The binder covers a mostly helical surface of a putative PIN family toxin from a Capnocytophaga toxin-antitoxin system. On this surface, aromatic and aliphatic side chains form a hydrophobic patch bordered by polar and charged residues.

Target sequence: MKKIIIDTNIWISAFLKTPYDIFNLITNNNLKVFACKELRNEIKEVMSRKKFEKFFSKEDIDNALILFDNLTETVDLQTCFLGCPDVNDDYLFALAKQTGSVFLITGDKILLNFKTDFVYTISLTDFKNILPLLSINYEK

Starting binder sequence: SEAAAKMRRELLPLANLSIRRLERAFPGDPRAQRDVRRFRRVSRKIRAGSEAALQEMKDAFEDAFGN

Backbone model:
């Protein structure tokens, strides 16, 4: 089972477009998706912004967070990470280190170019391209 | 069972979100309206406790959004 983290903007894009796609990605590929309070709070905050007001009612946000909570395993961050170009992204790397997550899925080009020795940042498109290789280890 | 309970907690909010996206993105489209009616019908069965409806909902999603 591959341990991964999915960043805020990937979740928001899924909820705007086809929520089934992220549900299917997680449930059909033997993935363990980790989360934390900081990630959940960022998702809720972004979905509540005025520019998304016509796309997300309060009820839509509630449903999205229920789905997020059931698709992820939430942990309490016990450690810090320092070193991201944007300090607001440090918590994602702390989460990856604490959980042993091997992929951090992001569309942020700055994070895609930021290298560490413990987690591989990857676009959603590129992650989907490697899934057939990962799925050969999928338990039935 | 615990697996069925988890699946209900996932499929019901997923259906609600999918209904809202279809109604907003494709107002008046007969195919989208058919899919919305199906999601609503199966959601009612799930809320009423039907475990068979869980697979029926998965089939509905595959028919509407599957590749």

All structures and binding effects here are model predictions, and experiments might show something different.

In the starting design, binder helix 1 lies across target Pro19, Tyr20, Phe23 and Leu67, with polar contacts to target Asn70 on one side and Asp60 on the other. Binder helix 3 meets target Thr18 and Tyr20. Each step changes the binder and is compared with the best design so far.

Step 1 makes two changes in helix 1, R9K and L14F. Binder Arg9 hydrogen-bonds to target Asn70, and binder Leu14 sits among target Pro19, Tyr20, Phe23 and Leu67. The pair is expected to reduce affinity greatly and is dropped. The variant has no reliably predicted binding mode. A phenyl ring may crowd the patch, or lysine may fail to replace the arginine's hydrogen bond.

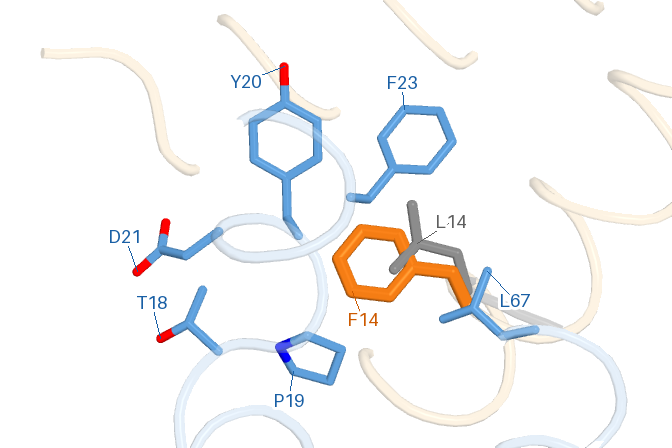
L14F, overlaid on the earlier pose near target Pro19, Tyr20, Phe23 and Leu67, with the old side chain gray, the new one orange and target residues blue. Each close-up shows one of several predicted models, with close polar atoms joined by dashes; the text follows the consensus of the predictions, so the two can differ.

Step 2 combines N16G in helix 1 with F61Y in helix 3, replacing residues that touch target Asn63 and Tyr20, respectively. This variant is expected to be a weaker binder than the starting design. Binder Gly16 only grazes the target, and although binder Tyr61 keeps its partner, binder Phe65 loses target Thr18. Glycine may destabilize the helix, and the added hydroxyl may also carry a cost.

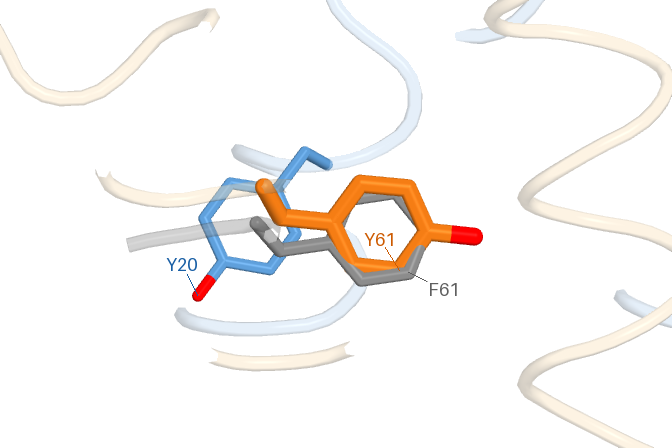
F61Y beside target Tyr20.

Step 3 introduces E10I and Q33R. Binder Glu10, in helix 1, rests against target Phe23 and Asn70, while binder Gln33, in helix 2, has no persistent target contact. The changes are expected to enhance affinity, and both are carried forward. Binder Ile10 keeps the glutamate's partners and adds target Leu67 and Leu71, although binder Lys6 loses its hydrogen bond to the target Asn70 backbone. Binder Arg33 makes no lasting contact, so a better hydrophobic match at position 10 is plausible, but neither change is tested alone.

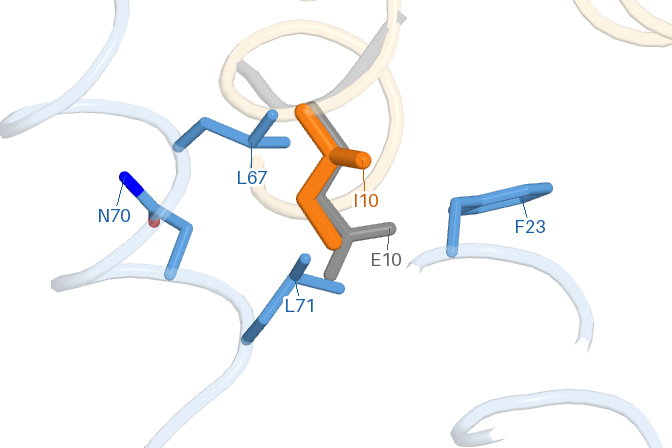
E10I among target Phe23, Leu67, Asn70 and Leu71.

In step 4, F61L replaces a helix 3 ring that lies against target Tyr20. The result is expected to be a stronger binder and becomes the best design so far. Binder Leu61 touches the same tyrosine, so the contacts do not explain the gain. The smaller hydrophobic side chain may simply fit more comfortably beside it.

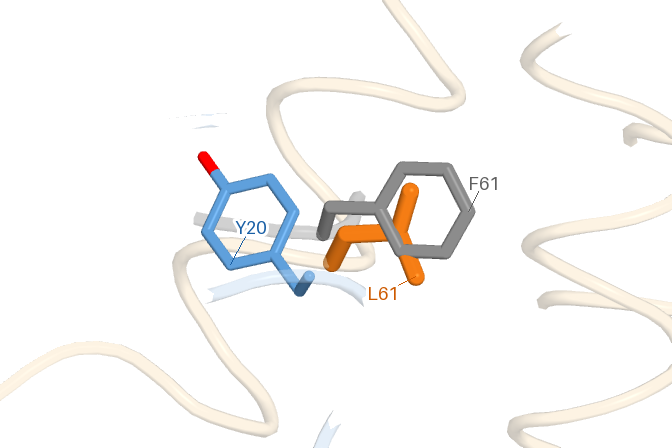
F61L next to target Tyr20.

Step 5 pairs L17V with R24K in helix 1. Binder Leu17 contacts target Pro19, Asp60, Asn63 and Ala64, while binder Arg24 lies against target Phe55 and hydrogen-bonds to the target Leu16 backbone. Affinity is expected to fall sharply, and neither change is kept. The binder can no longer be placed with confidence. Both replacements preserve chemical character but are shorter, which suggests that reach matters at one or both positions.

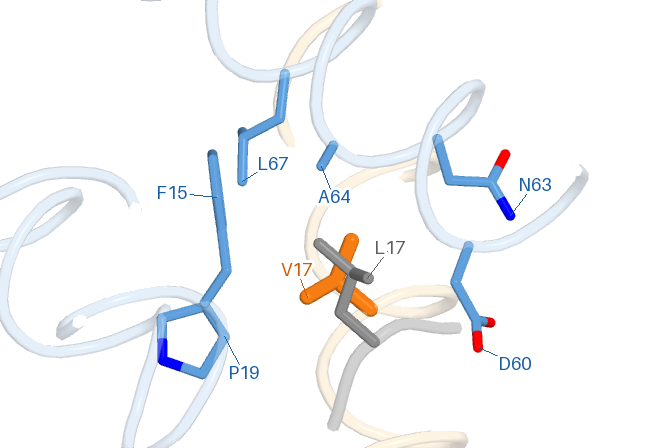
L17V near target Pro19, Asp60, Asn63 and Ala64.

Step 6 applies I10L and P13A to helix 1. Binder Ile10 touches target Phe23, Leu67, Asn70 and Leu71, and binder Pro13 touches target Asn63, Ile66 and Leu67. The variant is expected to be a much weaker binder. Leucine retains the isoleucine's partners, but alanine misses target Leu67. Binder Met7 also loses target Phe23, and binder Arg9 loses target Asn70, so the altered shapes may shift how this part of the helix sits.

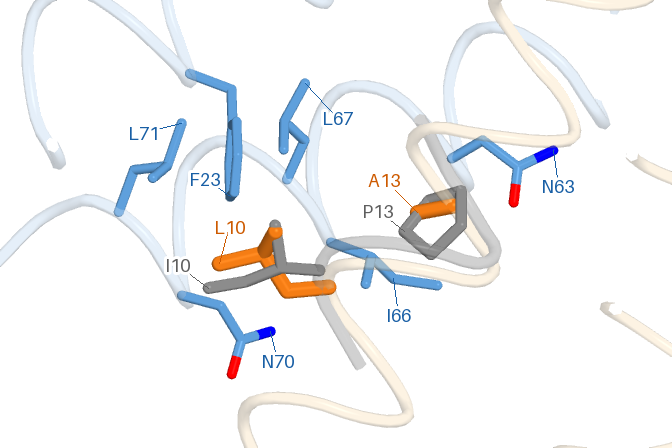
I10L and P13A with target Phe23, Asn63, Ile66, Leu67, Asn70 and Leu71.

Step 7 makes the single change L61R, where the binder's leucine meets target Tyr20. It is expected to reduce affinity greatly, so leucine stays. No dependable arrangement of the complex emerges. A long, charged side chain is probably ill suited to a position that offers hydrophobic packing.

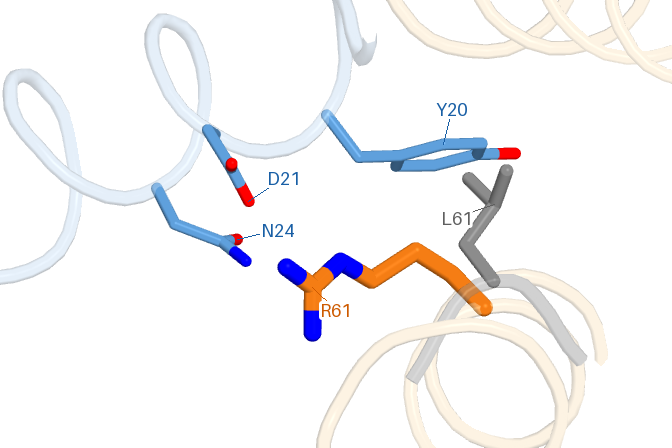
L61R near target Tyr20, Asp21 and Asn24.

Step 8 brings together L14I, R21F and K58L. In helix 1, binder Leu14 contacts target Pro19, Tyr20, Phe23 and Leu67, and binder Arg21 touches target Lys17 and hydrogen-bonds to its backbone. In helix 3, binder Lys58 only brushes target Tyr20 and Phe23. The combination is expected to enhance affinity, and all three changes enter the best design so far.

Binder Ile14 keeps the same neighbors, Phe21 lies against target Lys17 without the hydrogen bond, and binder Leu58 settles onto target Phe23. Binder Ser18 gains a hydrogen bond to target Thr18, while binder Leu11 and Asn16 lose target Phe23 and Asn63, respectively. Hydrophobic cover from helix 3 may contribute, though the individual effects cannot be separated.

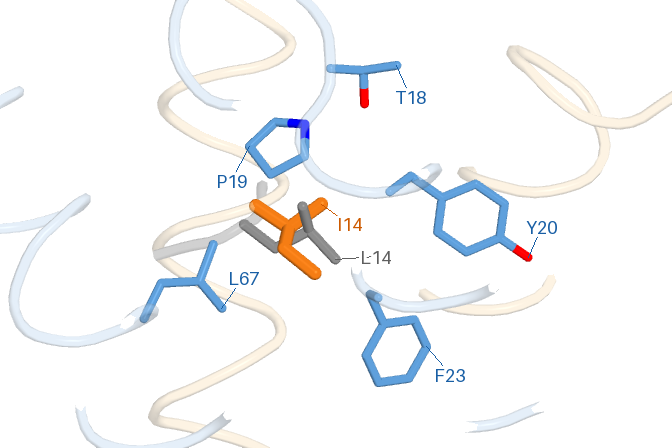
L14I among target Pro19, Tyr20, Phe23 and Leu67.

Step 9 tests M7L, R9H and R20L in helix 1. Binder Met7 touches target Phe23, binder Arg9 hydrogen-bonds to target Asn70, and binder Arg20 forms a salt bridge with target Asp60. A weaker binder is expected, and the changes are set aside. Binder Leu7 and His9 make only marginal contact, while binder Leu20 still touches the aspartate but cannot pair with its charge. Any of these losses could contribute.

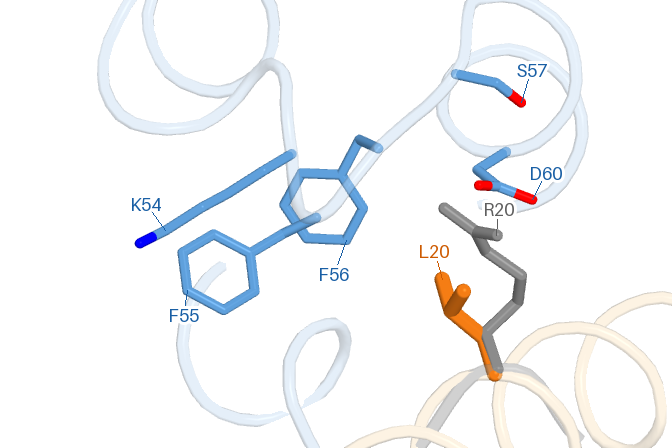
R20L near target Phe55, Phe56, Ser57 and Asp60.

Step 10 comprises R20N, F21D and F65N. Binder Arg20 pairs with target Asp60, binder Phe21 rests on target Lys17, and binder Phe65, in helix 3, covers target Thr18 and Tyr20. Together they are expected to reduce affinity severely. The binder's placement becomes uncertain, plausibly because small polar residues replace both rings while the positive charge for the salt bridge disappears.

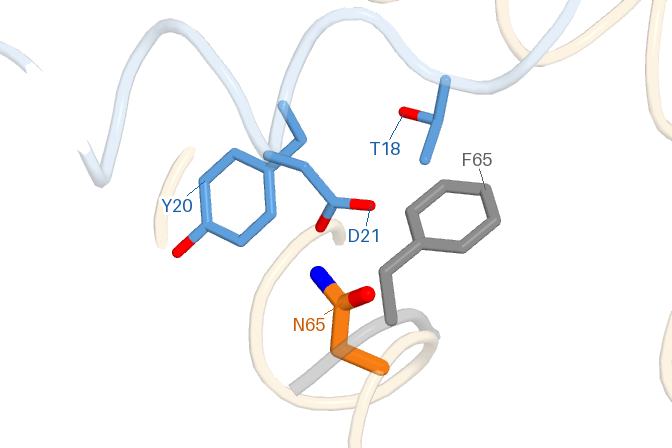
F65N, overlaid on the earlier pose, with target Thr18, Tyr20 and Asp21.

In step 11, I14M changes the binder residue at the center of the hydrophobic patch, and L58V changes the helix 3 residue on target Phe23. This design is expected to bind more weakly. Binder Met14 keeps the isoleucine's partners, but binder Val58 leaves target Phe23 and only skims target Tyr20. Valine may be too short, and methionine's flexibility may add a penalty.

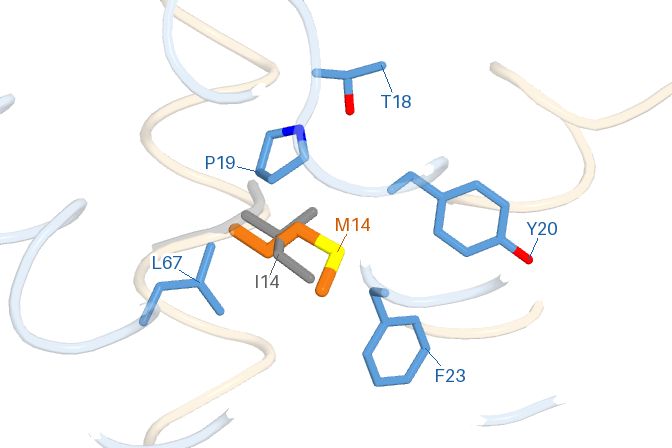
I14M with target Pro19, Tyr20, Phe23 and Leu67.

Step 12 makes I14L, L17F and R20A along helix 1. Binder Ile14 occupies the central patch, Leu17 touches target Pro19, Asp60 and Ala64, and binder Arg20 bridges to target Asp60. The set is expected to reduce affinity. Binder Phe17 additionally reaches target Phe15, Phe56 and Asn63, but the salt bridge is gone, binder Leu14 misses target Leu67, and binder Pro13 loses target Ile66 and Leu67. The ring's broader contact apparently does not offset these losses.

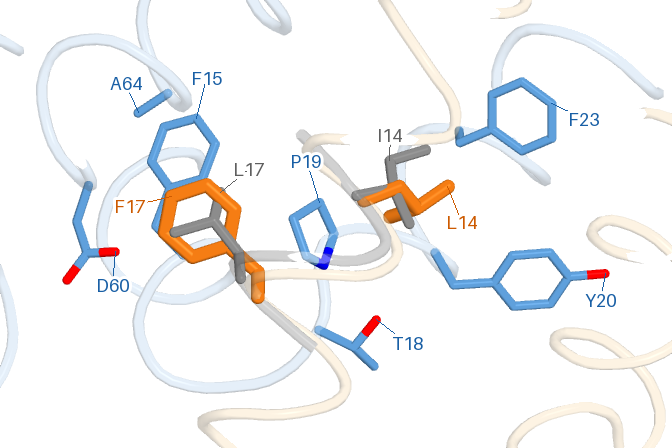
L17F and I14L near target Phe15, Pro19, Tyr20, Phe23, Asp60 and Ala64.

Step 13 consists of F21M, at the helix 1 position resting on target Lys17. Predicted affinity is essentially unchanged, and the best design so far retains phenylalanine. Binder Met21 touches target Leu16 as well as Lys17, suggesting that a sizable nonpolar side chain can serve here without being aromatic.

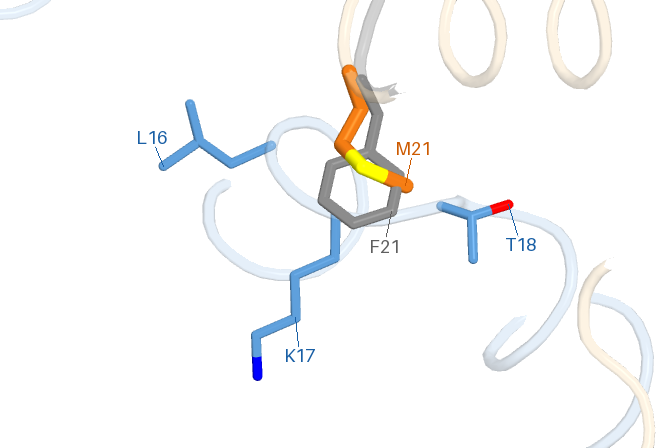
F21M beside target Leu16, Lys17 and Thr18.

Step 14 joins L17N with the helix 3 changes L58I and E62D. Binder Leu17 lies against target Pro19, Asp60 and Ala64, binder Leu58 contacts target Phe23, and binder Glu62 hydrogen-bonds to target Tyr20. The variant is expected to be a far weaker binder. Binder Asn17 hydrogen-bonds to the backbone of target Phe15 and Lys17 but leaves target Asp60 and Ala64. Binder Ile58 loses target Phe23, whereas binder Asp62 preserves its hydrogen bond. The new polar contacts seem a poor exchange for hydrophobic packing.

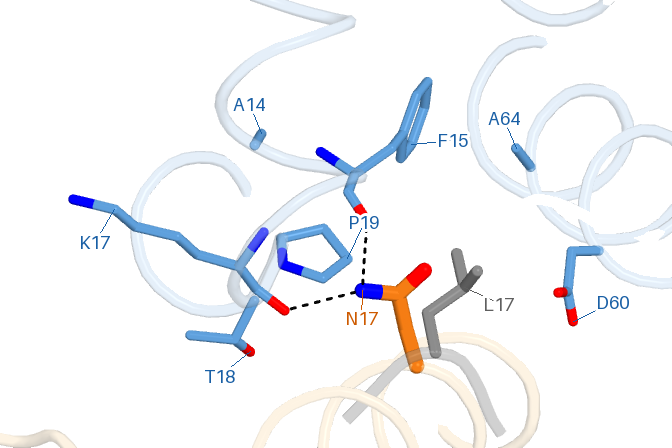
L17N among target Phe15, Lys17, Pro19, Asp60 and Ala64.

In step 15, S18H replaces the helix 1 serine that hydrogen-bonds to target Thr18. This change alone is expected to reduce affinity greatly. Binder His18 bonds to the target Lys17 backbone instead, and binder Lys6 loses contact with target Asn70. The bulky ring may not fit where a small hydroxyl approaches the target loop, disturbing the helix farther along.

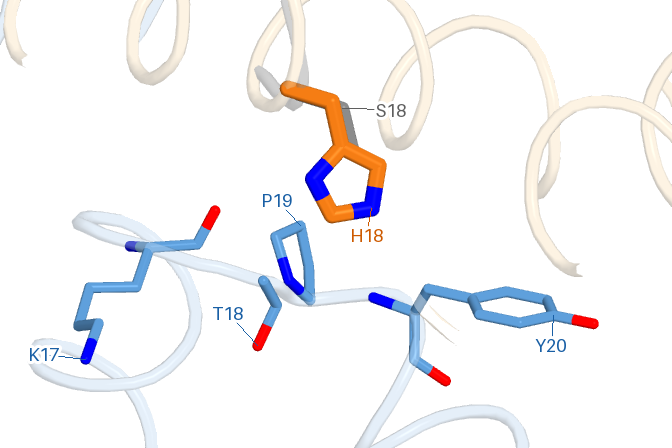
S18H next to target Lys17, Thr18, Pro19 and Tyr20.

Step 16 combines R9H, F21V and E62R. Binder Arg9 and Glu62 hydrogen-bond to target Asn70 and Tyr20, respectively, and binder Phe21 touches target Lys17. Lower affinity is expected. Binder Val21 still reaches the lysine, but binder His9 and Arg62 make only glancing contact, and binder Ser18 and Phe65 both lose target Thr18. The missing hydrogen bonds offer a likely explanation, although a cost from valine cannot be excluded.

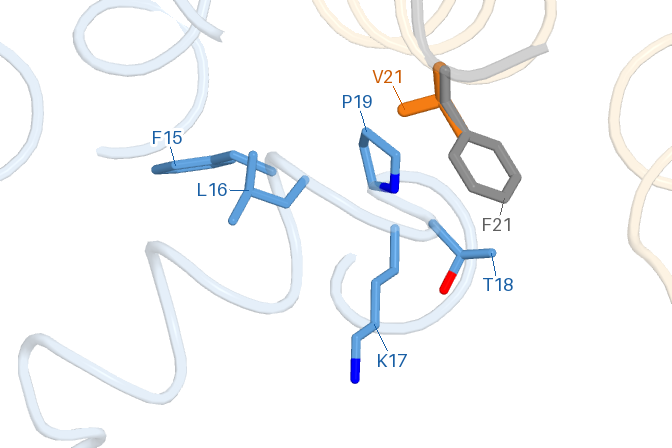
F21V near target Leu16, Lys17 and Thr18.

Step 17 introduces P13G, R20Y and E62D. Binder Pro13 sits against target Asn63, Ile66 and Leu67, while binder Arg20 and Glu62 engage target Asp60 and Tyr20, respectively. The design is expected to be a much weaker binder. Its bound position is too uncertain to assign contacts. Glycine offers no side chain for packing and tyrosine no charge for the salt bridge, either of which could matter.

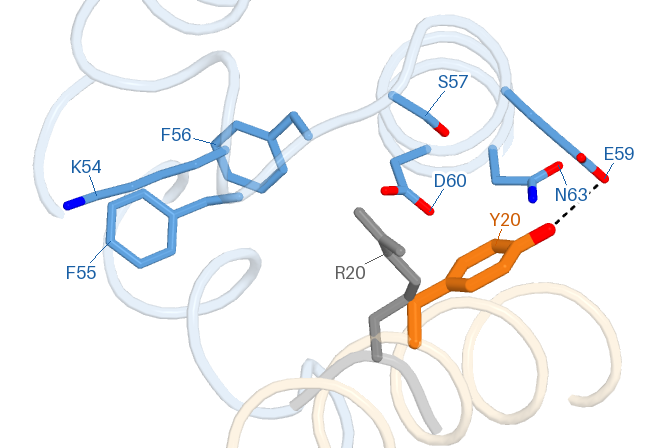
R20Y with target Phe55, Ser57, Glu59, Asp60 and Asn63.

Step 18 applies I14Y, R20N and L61M. Binder Ile14 contacts the central patch, including target Leu67, binder Arg20 pairs with target Asp60, and binder Leu61 touches target Tyr20. These changes are expected to reduce affinity sharply and are not kept. Binder Tyr14 loses target Leu67, binder Met61 scarcely reaches target Tyr20, and binder Ile10 loses target Leu71. Binder Asn20 trades the salt bridge for hydrogen bonds to target Asp60 and the Phe55 backbone. As in step 1, a ring at position 14 may be too bulky, though neither step isolates it.

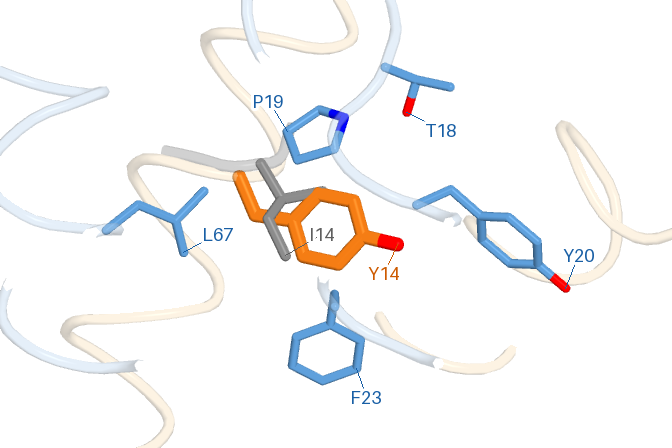
I14Y among target Pro19, Tyr20, Phe23 and Leu67.

The best design overall is the one from step 8, which carries E10I, L14I, R21F, Q33R, K58L and F61L. It is expected to be a much stronger binder than the starting design, and its interface is predicted with confidence.

Final binder sequence: SEAAAKMRRILLPIANLSIRFLERAFPGDPRARRDVRRFRRVSRKIRAGSEAALQEMLDALEDAFGN

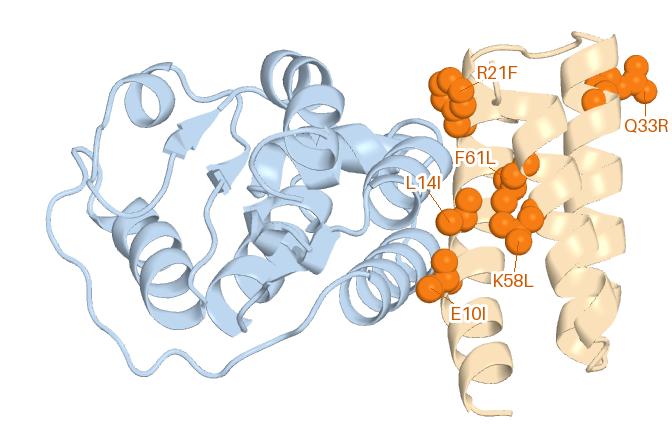
The whole final complex, with the target pale blue, the binder pale orange and side chains that differ from the start as orange spheres.

Against this target, the predictions favor a closely fitted aliphatic core. Binder Ile10, Pro13, Ile14 and Leu17 cover the surface formed by target Pro19, Tyr20, Phe23, Ala64, Ile66, Leu67 and Leu71. From helix 3, binder Leu58 meets target Phe23, and binder Leu61 and Phe65 meet target Tyr20. Single changes give the clearest guidance: binder position 61 prefers leucine to phenylalanine and strongly disfavors arginine, position 18 prefers a small hydrogen-bonding serine to histidine, and position 21 accepts either phenylalanine or methionine.

Around this core, the predictions favor keeping long polar side chains: binder Arg9 for target Asn70, binder Arg20 for target Asp60, binder Arg24 for target Leu16 and Phe55, and binder Glu62 for target Tyr20. They argue against rings at binder position 14, shorter or polar residues at 17, beta-branched residues at 58, and glycine or alanine at 13. These preferences come from combined changes and are less certain. Throughout, shape and reach appear to matter as well as chemical class, since even conservative replacements can greatly lower predicted affinity.